A valine flanked by a tyrosine and an isoleucine forms a small hydrophobic patch on a helix of the target, a GIY-YIG nuclease, in a site otherwise rich in lysines and polar side chains. The binder is a nanobody (VHH), numbered sequentially along its chain, as is the target. All structures described here, and all gains, losses and neutral effects, are estimated by computation rather than measured.

Target sequence: MTKIIGTYKIINKKTQKYYYGSSKNIYVRIIQHKSQLKNNKHHCVYLQNSYNKYGKDSFYYEIDKICNDIDDALKQEQYVIDNNKENLYNISKLTSGGDIITNHPNREQILRKIKESRN

Starting nanobody: EVQLQASGGGLVQPGGSLRLSCAASGIKVSEYDTSWYRQAPGKQREVVATIFVKGFTAYQDSVEGRFTISRDMAKNTVYLQMNSLKPEDTAVYFCNADHDEDEDGDYWGQGTQVTVSS

Computed backbone of the complex, before any changes:
Amino acid sequence: MTKIIGTYKIINKKTQKYYYGSSKNIYVRIIQHKSQLKNNKHHCVYLQNSYNKYGKDSFYYEIDKICNDIDDALKQEQYVIDNNKENLYNISKLTSGGDIITNHPNREQILRKIKESRN
Amino acid sequence: EVQLQASGGGLVQPGGSLRLSCAASGIKVSEYDTSWYRQAPGKQREVVATIFVKGFTAYQDSVEGRFTISRDMAKNTVYLQMNSLKPEDTAVYFCNADHDEDEDGDYWGQGTQVTVSS
Repeated sequence: MTKIIGTYKIINKKTQKYYYGSSKNIYVRIIQHKSQLKNNKHHCVYLQNSYNKYGKDSFYYEIDKICNDIDDALKQEQYVIDNNKENLYNISKLTSGGDIITNHPNREQILRKIKESRN
Repeated sequence: EVQLQASGGGLVQPGGSLRLSCAASGIKVSEYDTSWYRQAPGKQREVVATIFVKGFTAYQDSVEGRFTISRDMAKNTVYLQMNSLKPEDTAVYFCNADHDEDEDGDYWGQGTQVTVSS
């Protein structure tokens, strides 16, 4: 089947800042992001504010790594977040002291709750 | 055991409408993220619309405002209402049911052809 497991970027082409994510179905997740940003309901405040300021046409989406399973995609996401903090939307002012979700012992449970709140 | 039966495709003129149906058995559509994908000749299969377990909907940019995904729990069926059809909407359309946290719960229907004559 044509599902793609892996990581992706949502990039502001004006500032070169980006949001980094992972999914077991990247294309479905990307259309979810687009809908949440359009409706001012995105969980990442930093990305949402940038989207509202620069507009839809300043953003583009790309696949970063194709992975064999979601665990590998989550590890890649963690690696990028740990090593590229300066240009990432994933680290808002509210969480700029570190990626609390990435380091939390119940990371998968927290991520499930985040997905549920987006609906 | 699990079956997704897609139907409702056909030949239509530009500007016309079609309603696709995906009747499910062996699962409850309310328990899965359900999507319509399409595959045009020579292109990769792409997601068109998704309705999530909680009822939130999301659409590919090229169809937003023209297509509406919905579901009927009593009939265990997912629909895609396609309005203002364009020649670039010509494709085989597939329904998919997937559980976000169950990597083994990924089900596909057979395709239904939609042709929009130019």

In the starting model, binder Val47, Thr50, Phe52 and Ala58 cover the patch formed by target Tyr27, Val28 and Ile31. Framework residues Asp61 and Glu64 pair with target Lys34 and Lys38, while CDR3 meets target Lys3 and Lys24. Each mutant is made from, and compared with, the parent sequence, meaning the best design up to that point.

## Mutant 1: S35D

Against the target, S35D makes for a worse predicted binder. Binder Ser35, in CDR1, only grazes target Val28, and with aspartate the complex cannot be modelled with confidence. A charge next to a hydrophobic patch may be costly to shield from water. Serine is retained.

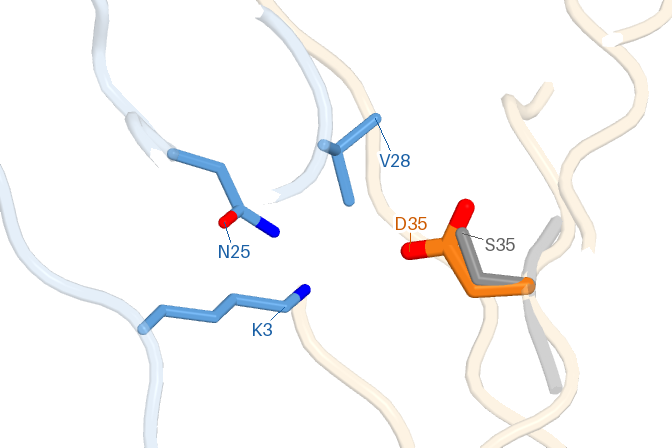
S35D near target Lys3, Asn25 and Val28, with the old side chain in gray, the new one in orange and target residues in blue. Here and below, any dashes link polar atoms that lie close in one sampled model; the text counts only contacts that most of the models share.

## Mutant 2: D100P

Carrying D100P, the nanobody is expected to bind more strongly than the parent sequence. In CDR3, Asp100 lies against target Lys115, whereas Pro100 only brushes target Lys24. So light a contact hardly explains the gain, which may instead come from proline restricting the loop backbone. D100P is carried forward.

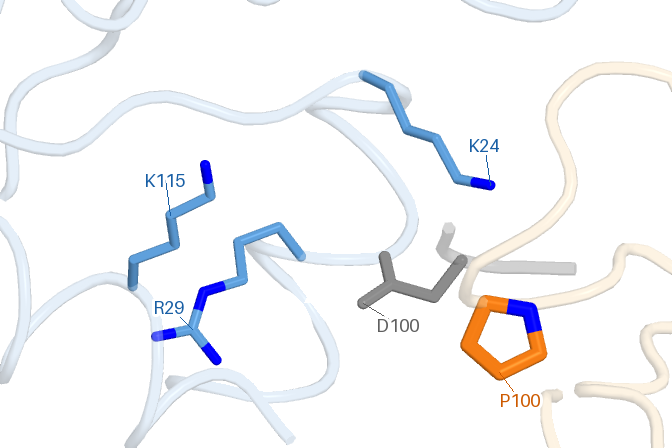
D100P with target Lys24, Arg29 and Lys115.

## Mutant 3: F56Y

F56Y appears detrimental to predicted binding. Phe56, in CDR2, rests on Gln32, Ser35 and Gln36 of the target helix, but Tyr56 keeps no persistent contact. The added hydroxyl lengthens the side chain and needs either water or a hydrogen-bond partner, which may make it harder to seat here. The substitution is dropped.

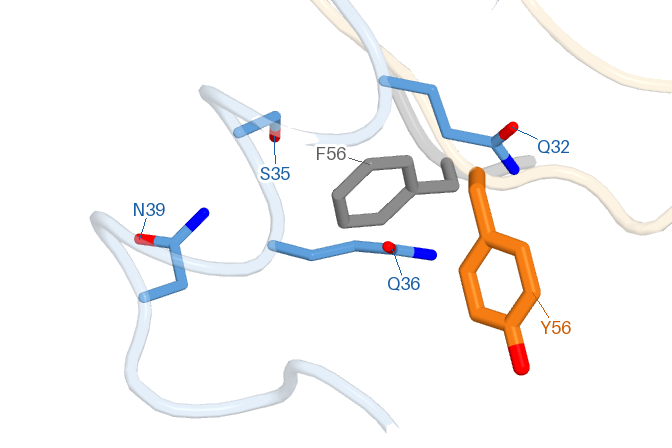
F56Y with target Gln32, Ser35, Gln36 and Asn39.

## Mutant 4: A58L and Y59W

A58L with Y59W, compared with the parent sequence, is predicted to reduce affinity sharply. In CDR2, Ala58 sits against target Ile31 and Tyr59 just reaches it. With both enlarged, no reliable binding geometry emerges. Crowding is a plausible cause, although this mutant cannot assign it to either position. Neither change is kept.

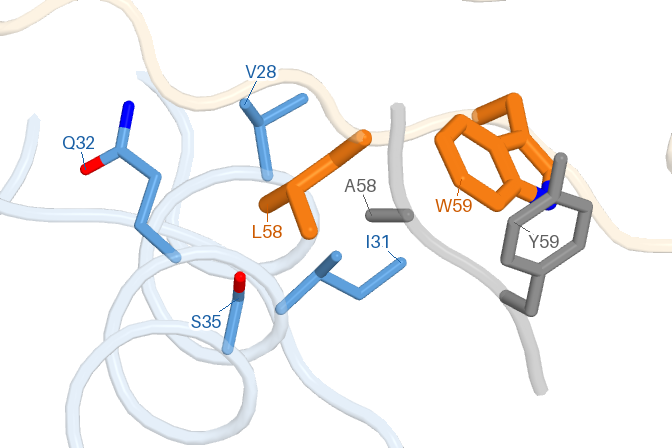
A58L and Y59W with target Val28, Ile31, Gln32 and Ser35.

## Mutant 5: F52L

For F52L, the computed verdict is weaker binding than the parent sequence. Phe52, in CDR2, spans target Val28 and Gln32, while leucine retains only Gln32. Binder Thr50 gains a contact with target Ile31, apparently without making up for the lost cover on the valine. Phenylalanine stays.

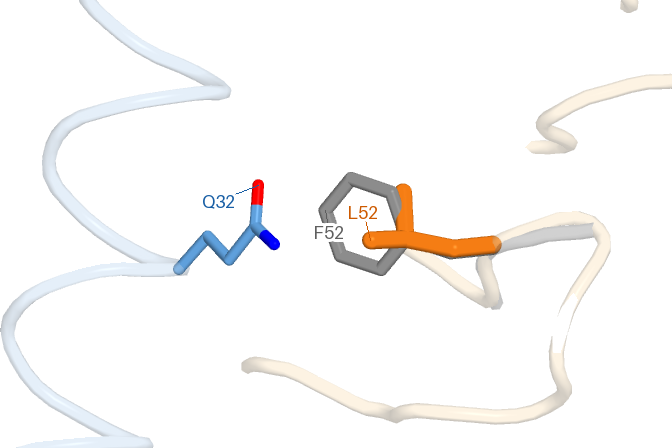
F52L beside target Gln32, with the old binder superimposed on the new pose.

## Mutant 6: F52S and T57I

In the F52S and T57I variant, the modelled interaction with the target is roughly preserved. Ser52 loses the contacts of Phe52 with target Val28 and Gln32, but binder Thr50 now meets target Ile31 and binder Ala58 meets target Gln32. Ile57 keeps the hydrogen bond of Thr57 to target Ser35, as suits a bond made through the backbone.

Since leucine alone at position 52 fares worse, the new packing or Ile57 may be compensating for the missing ring, but the effects cannot be separated. The parent sequence is unchanged.

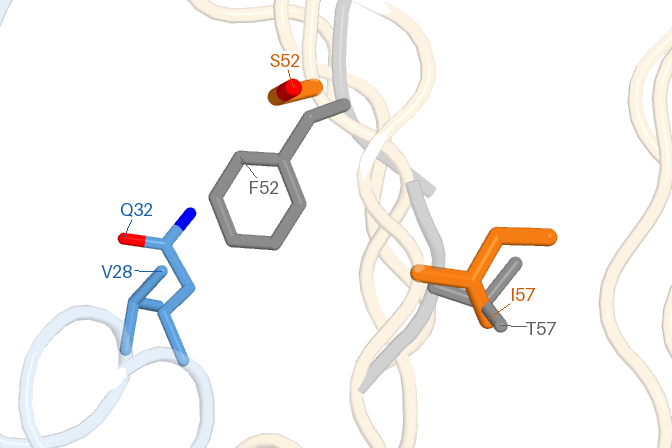
F52S and T57I with target Val28 and Gln32.

## Mutant 7: A58L

Against the target, A58L alone makes for a much worse predicted binder. The contact of Ala58 with target Ile31 gives way to a complex that cannot be placed reliably. This substitution is therefore enough for a loss like that of mutant 4, while the effect of Y59W remains unknown. The alanine methyl probably fills what room there is against the helix, and it is retained.

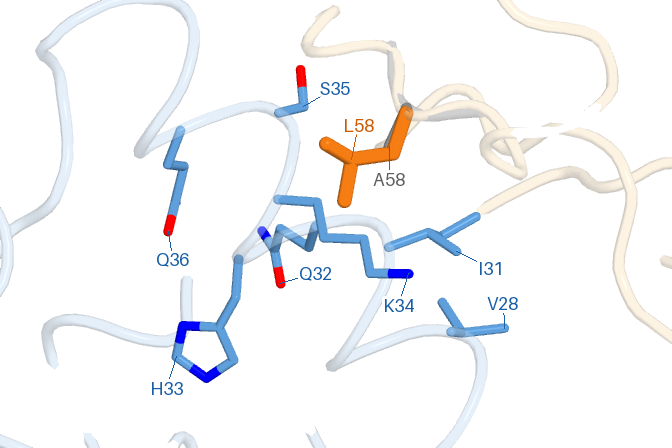
A58L, with the variant superimposed on the earlier design's pose, beside the target stretch that includes Val28, Ile31, Gln32 and Ser35.

## Mutant 8: F56L

Carrying F56L, the nanobody is predicted to be a much stronger binder than the parent sequence. Phe56 touches target Gln32, Ser35 and Gln36, whereas Leu56 in this model rests on Ser35 alone, so wider contact is not the explanation. Taken with the tyrosine result, this suggests that a compact, flexible aliphatic group fits the helix surface more easily than a ring. F56L is carried forward.

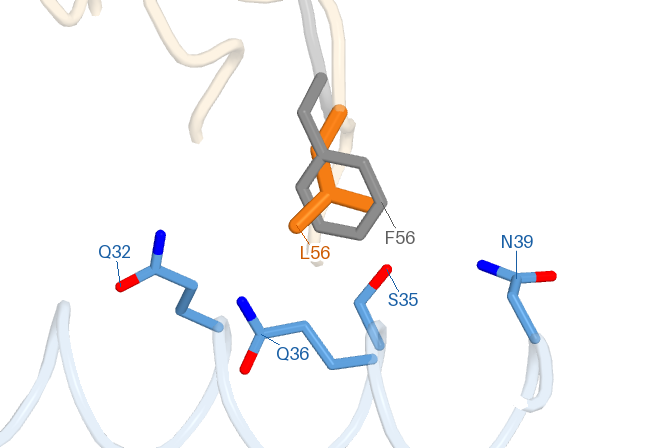
F56L with target Gln32, Ser35, Gln36 and Asn39.

## Mutant 9: D98W and H99N

The pair D98W and H99N appears beneficial to computed binding. In CDR3, Asp98 forms salt bridges with target Lys3 and Lys24, whereas Trp98 lies against both lysines and target Asn25. The backbone hydrogen bond from His99 to target Lys24 is lost with Asn99, which has no lasting contact, and binder Pro100 now makes one instead.

Lysine has a long hydrocarbon stem on which an indole can pack, and this may be worth more than exposed salt bridges. Neither substitution is tested alone, so the credit belongs to the pair, and both are carried forward.

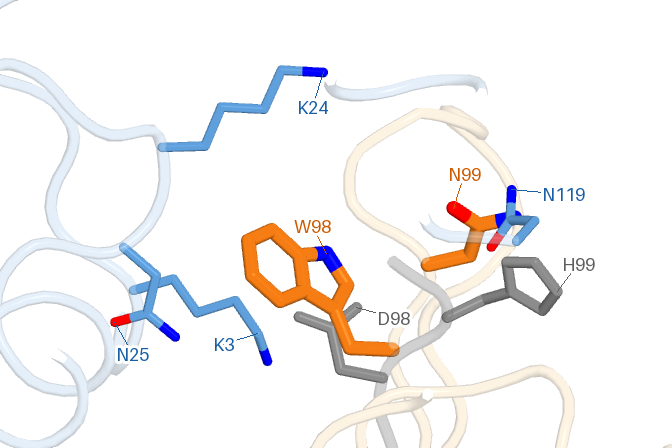
D98W and H99N with target Lys3, Lys24, Asn25 and Asn119.

## Mutant 10: E31D

E31D, compared with the parent sequence, is predicted to leave affinity about the same. Neither glutamate nor aspartate at this CDR1 position engages the target consistently, and shortening the side chain conserves its charge. The substitution is not adopted.

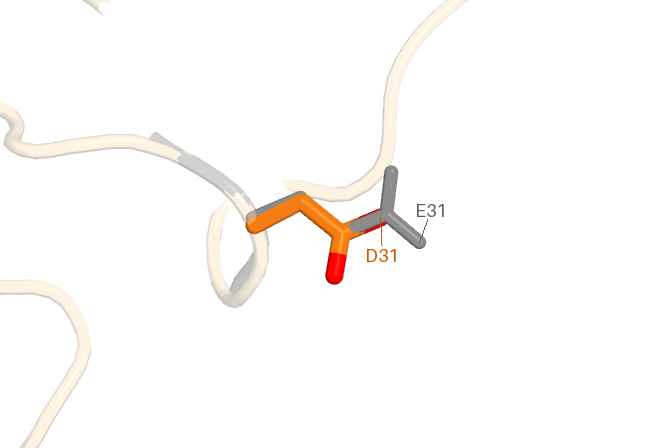
E31D, with no target residue close enough to be drawn.

## Mutant 11: N96Q

For N96Q, the prediction is a large loss of binding relative to the parent sequence. Asn96, at the base of CDR3, hydrogen-bonds to target Lys3, and glutamine leaves the binding mode uncertain. The amide is the same but sits one methylene farther out, which suggests that the position demands a precise reach. Asparagine is retained.

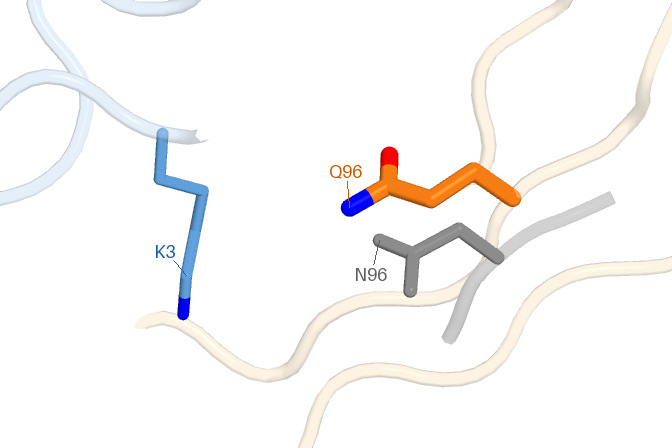
N96Q with target Lys3.

## Mutant 12: E31D and D104N

In the E31D and D104N variant, the computed interaction is essentially preserved. Neither position holds a stable contact with the target before or after. As E31D is neutral alone, the charge of CDR3 Asp104 seems dispensable, even against this lysine-rich site. The parent sequence stays as it is.

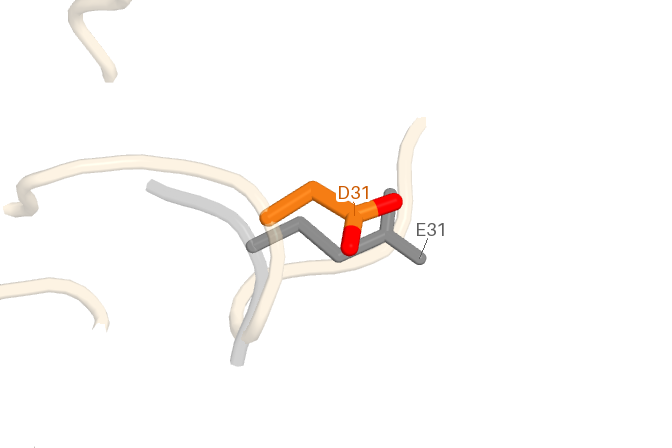
E31D, with no target residue near enough to appear.

## Mutant 13: L56I

Against the target, L56I makes for a far worse binder in the prediction. In the current parent sequence, Leu56 packs against target Ser35 and Gln36, but its isomer yields no dependable model of the complex. Isoleucine branches at the beta carbon, putting bulk next to the CDR2 backbone. With both aromatic residues also below leucine, shape seems to matter more here than hydrophobicity alone. Leucine stays.

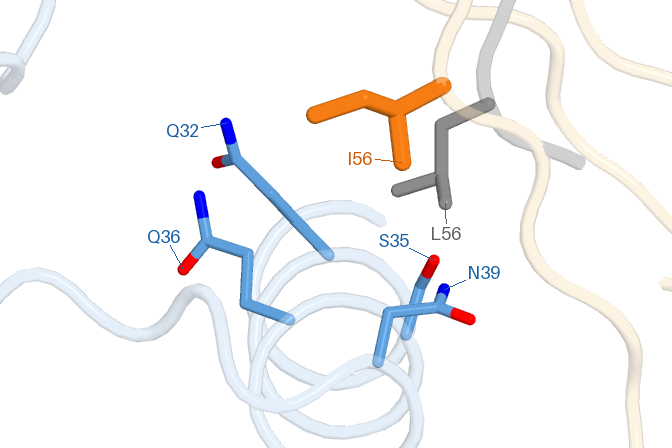
L56I with target Gln32, Ser35, Gln36 and Asn39.

## Mutant 14: D106Y

Carrying D106Y, the nanobody is expected to bind far more weakly than the parent sequence. Asp106, in CDR3, forms a salt bridge with target Lys3, and the tyrosine variant has no well-defined docking. This is the parent's only remaining salt bridge to that lysine, so losing the charge may be costly, as may the added bulk. An aromatic is accepted at position 98, but here aspartate is kept.

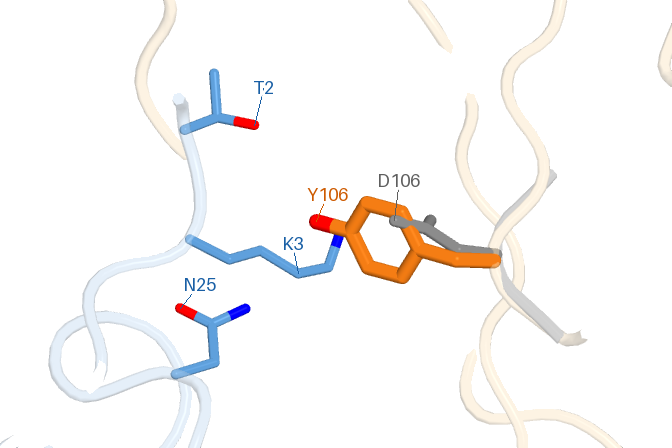
D106Y, with the variant superimposed on the earlier design's pose, near target Thr2, Lys3 and Asn25.

## Mutant 15: N99G

N99G appears strongly detrimental to predicted binding. Binder Asn99 makes no sustained contact with the target, yet with glycine the model no longer places the binder confidently. Contacts do not explain this. Glycine permits more backbone conformations than asparagine or histidine and may loosen the loop between Trp98 and Pro100. The substitution is dropped.

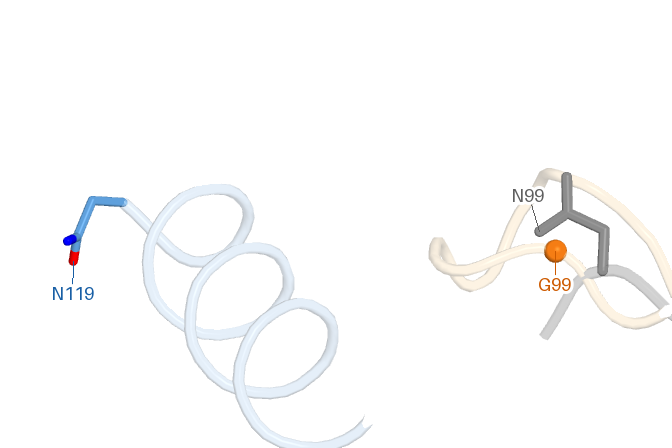
N99G with target Asn119.

## Mutant 16: P100A

P100A, compared with the parent sequence, is predicted to lower affinity greatly. The backbone of Pro100 hydrogen-bonds to target Lys24, and with alanine the bound arrangement becomes uncertain. Alanine offers the same backbone carbonyl, so the loss probably reflects the missing ring constraint, consistent with the earlier advantage of proline over aspartate. Proline is retained.

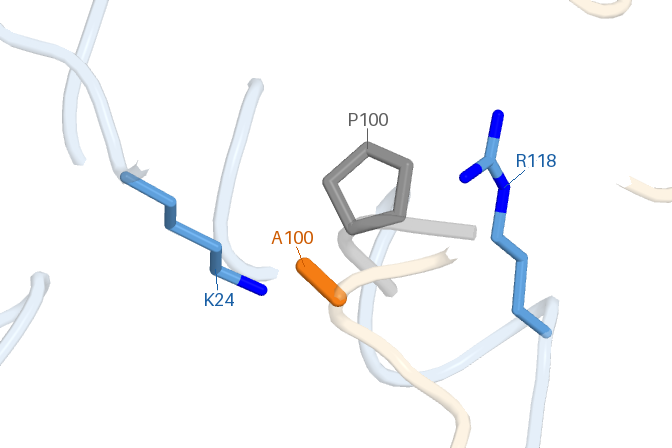
P100A with target Lys24 and Arg118.

## What the predictions favor

The best design overall is mutant 9, which carries F56L, D98W, H99N and D100P. It is predicted to bind far better than the starting nanobody, and its interface is modelled with confidence.

Final nanobody: EVQLQASGGGLVQPGGSLRLSCAASGIKVSEYDTSWYRQAPGKQREVVATIFVKGLTAYQDSVEGRFTISRDMAKNTVYLQMNSLKPEDTAVYFCNAWNPEDEDGDYWGQGTQVTVSS

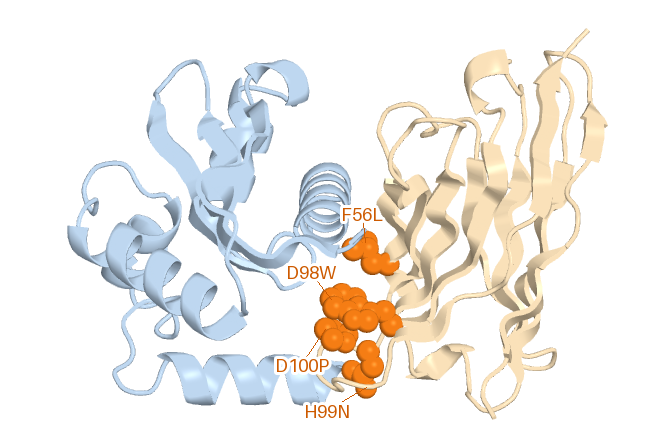
The whole final complex, with the target in pale blue, the binder in pale orange and side chains that differ from the start as orange spheres.

Along the target helix, the predictions favor closely fitted nonpolar side chains: binder Phe52 over Val28 and Gln32, a small Ala58 against Ile31, and Leu56 on Ser35 and Gln36. Binder Val47 covers the hydrophobic patch, the Thr57 backbone bonds to target Ser35, and Asp61 and Glu64 pair with target Lys34 and Lys38, although no mutant tests these contacts individually.

At the target loops and neighboring strand, the models favor a short amide at binder position 96 and a carboxylate at 106, both directed at Lys3. Binder Trp98, introduced together with Asn99, lies across target Lys3, Lys24 and Asn25, while Pro100 presents its backbone to Lys24 and framework Tyr37 bonds to Asn25.

The changes to avoid, on these predictions, are aspartate at binder position 35, leucine at 52, a ring or beta branch at 56, added bulk at 58, a longer amide at 96, tyrosine at 106, and greater flexibility at 99 or 100. Conservative changes at 31 and 104, which make no lasting contact with the target, have little computed effect.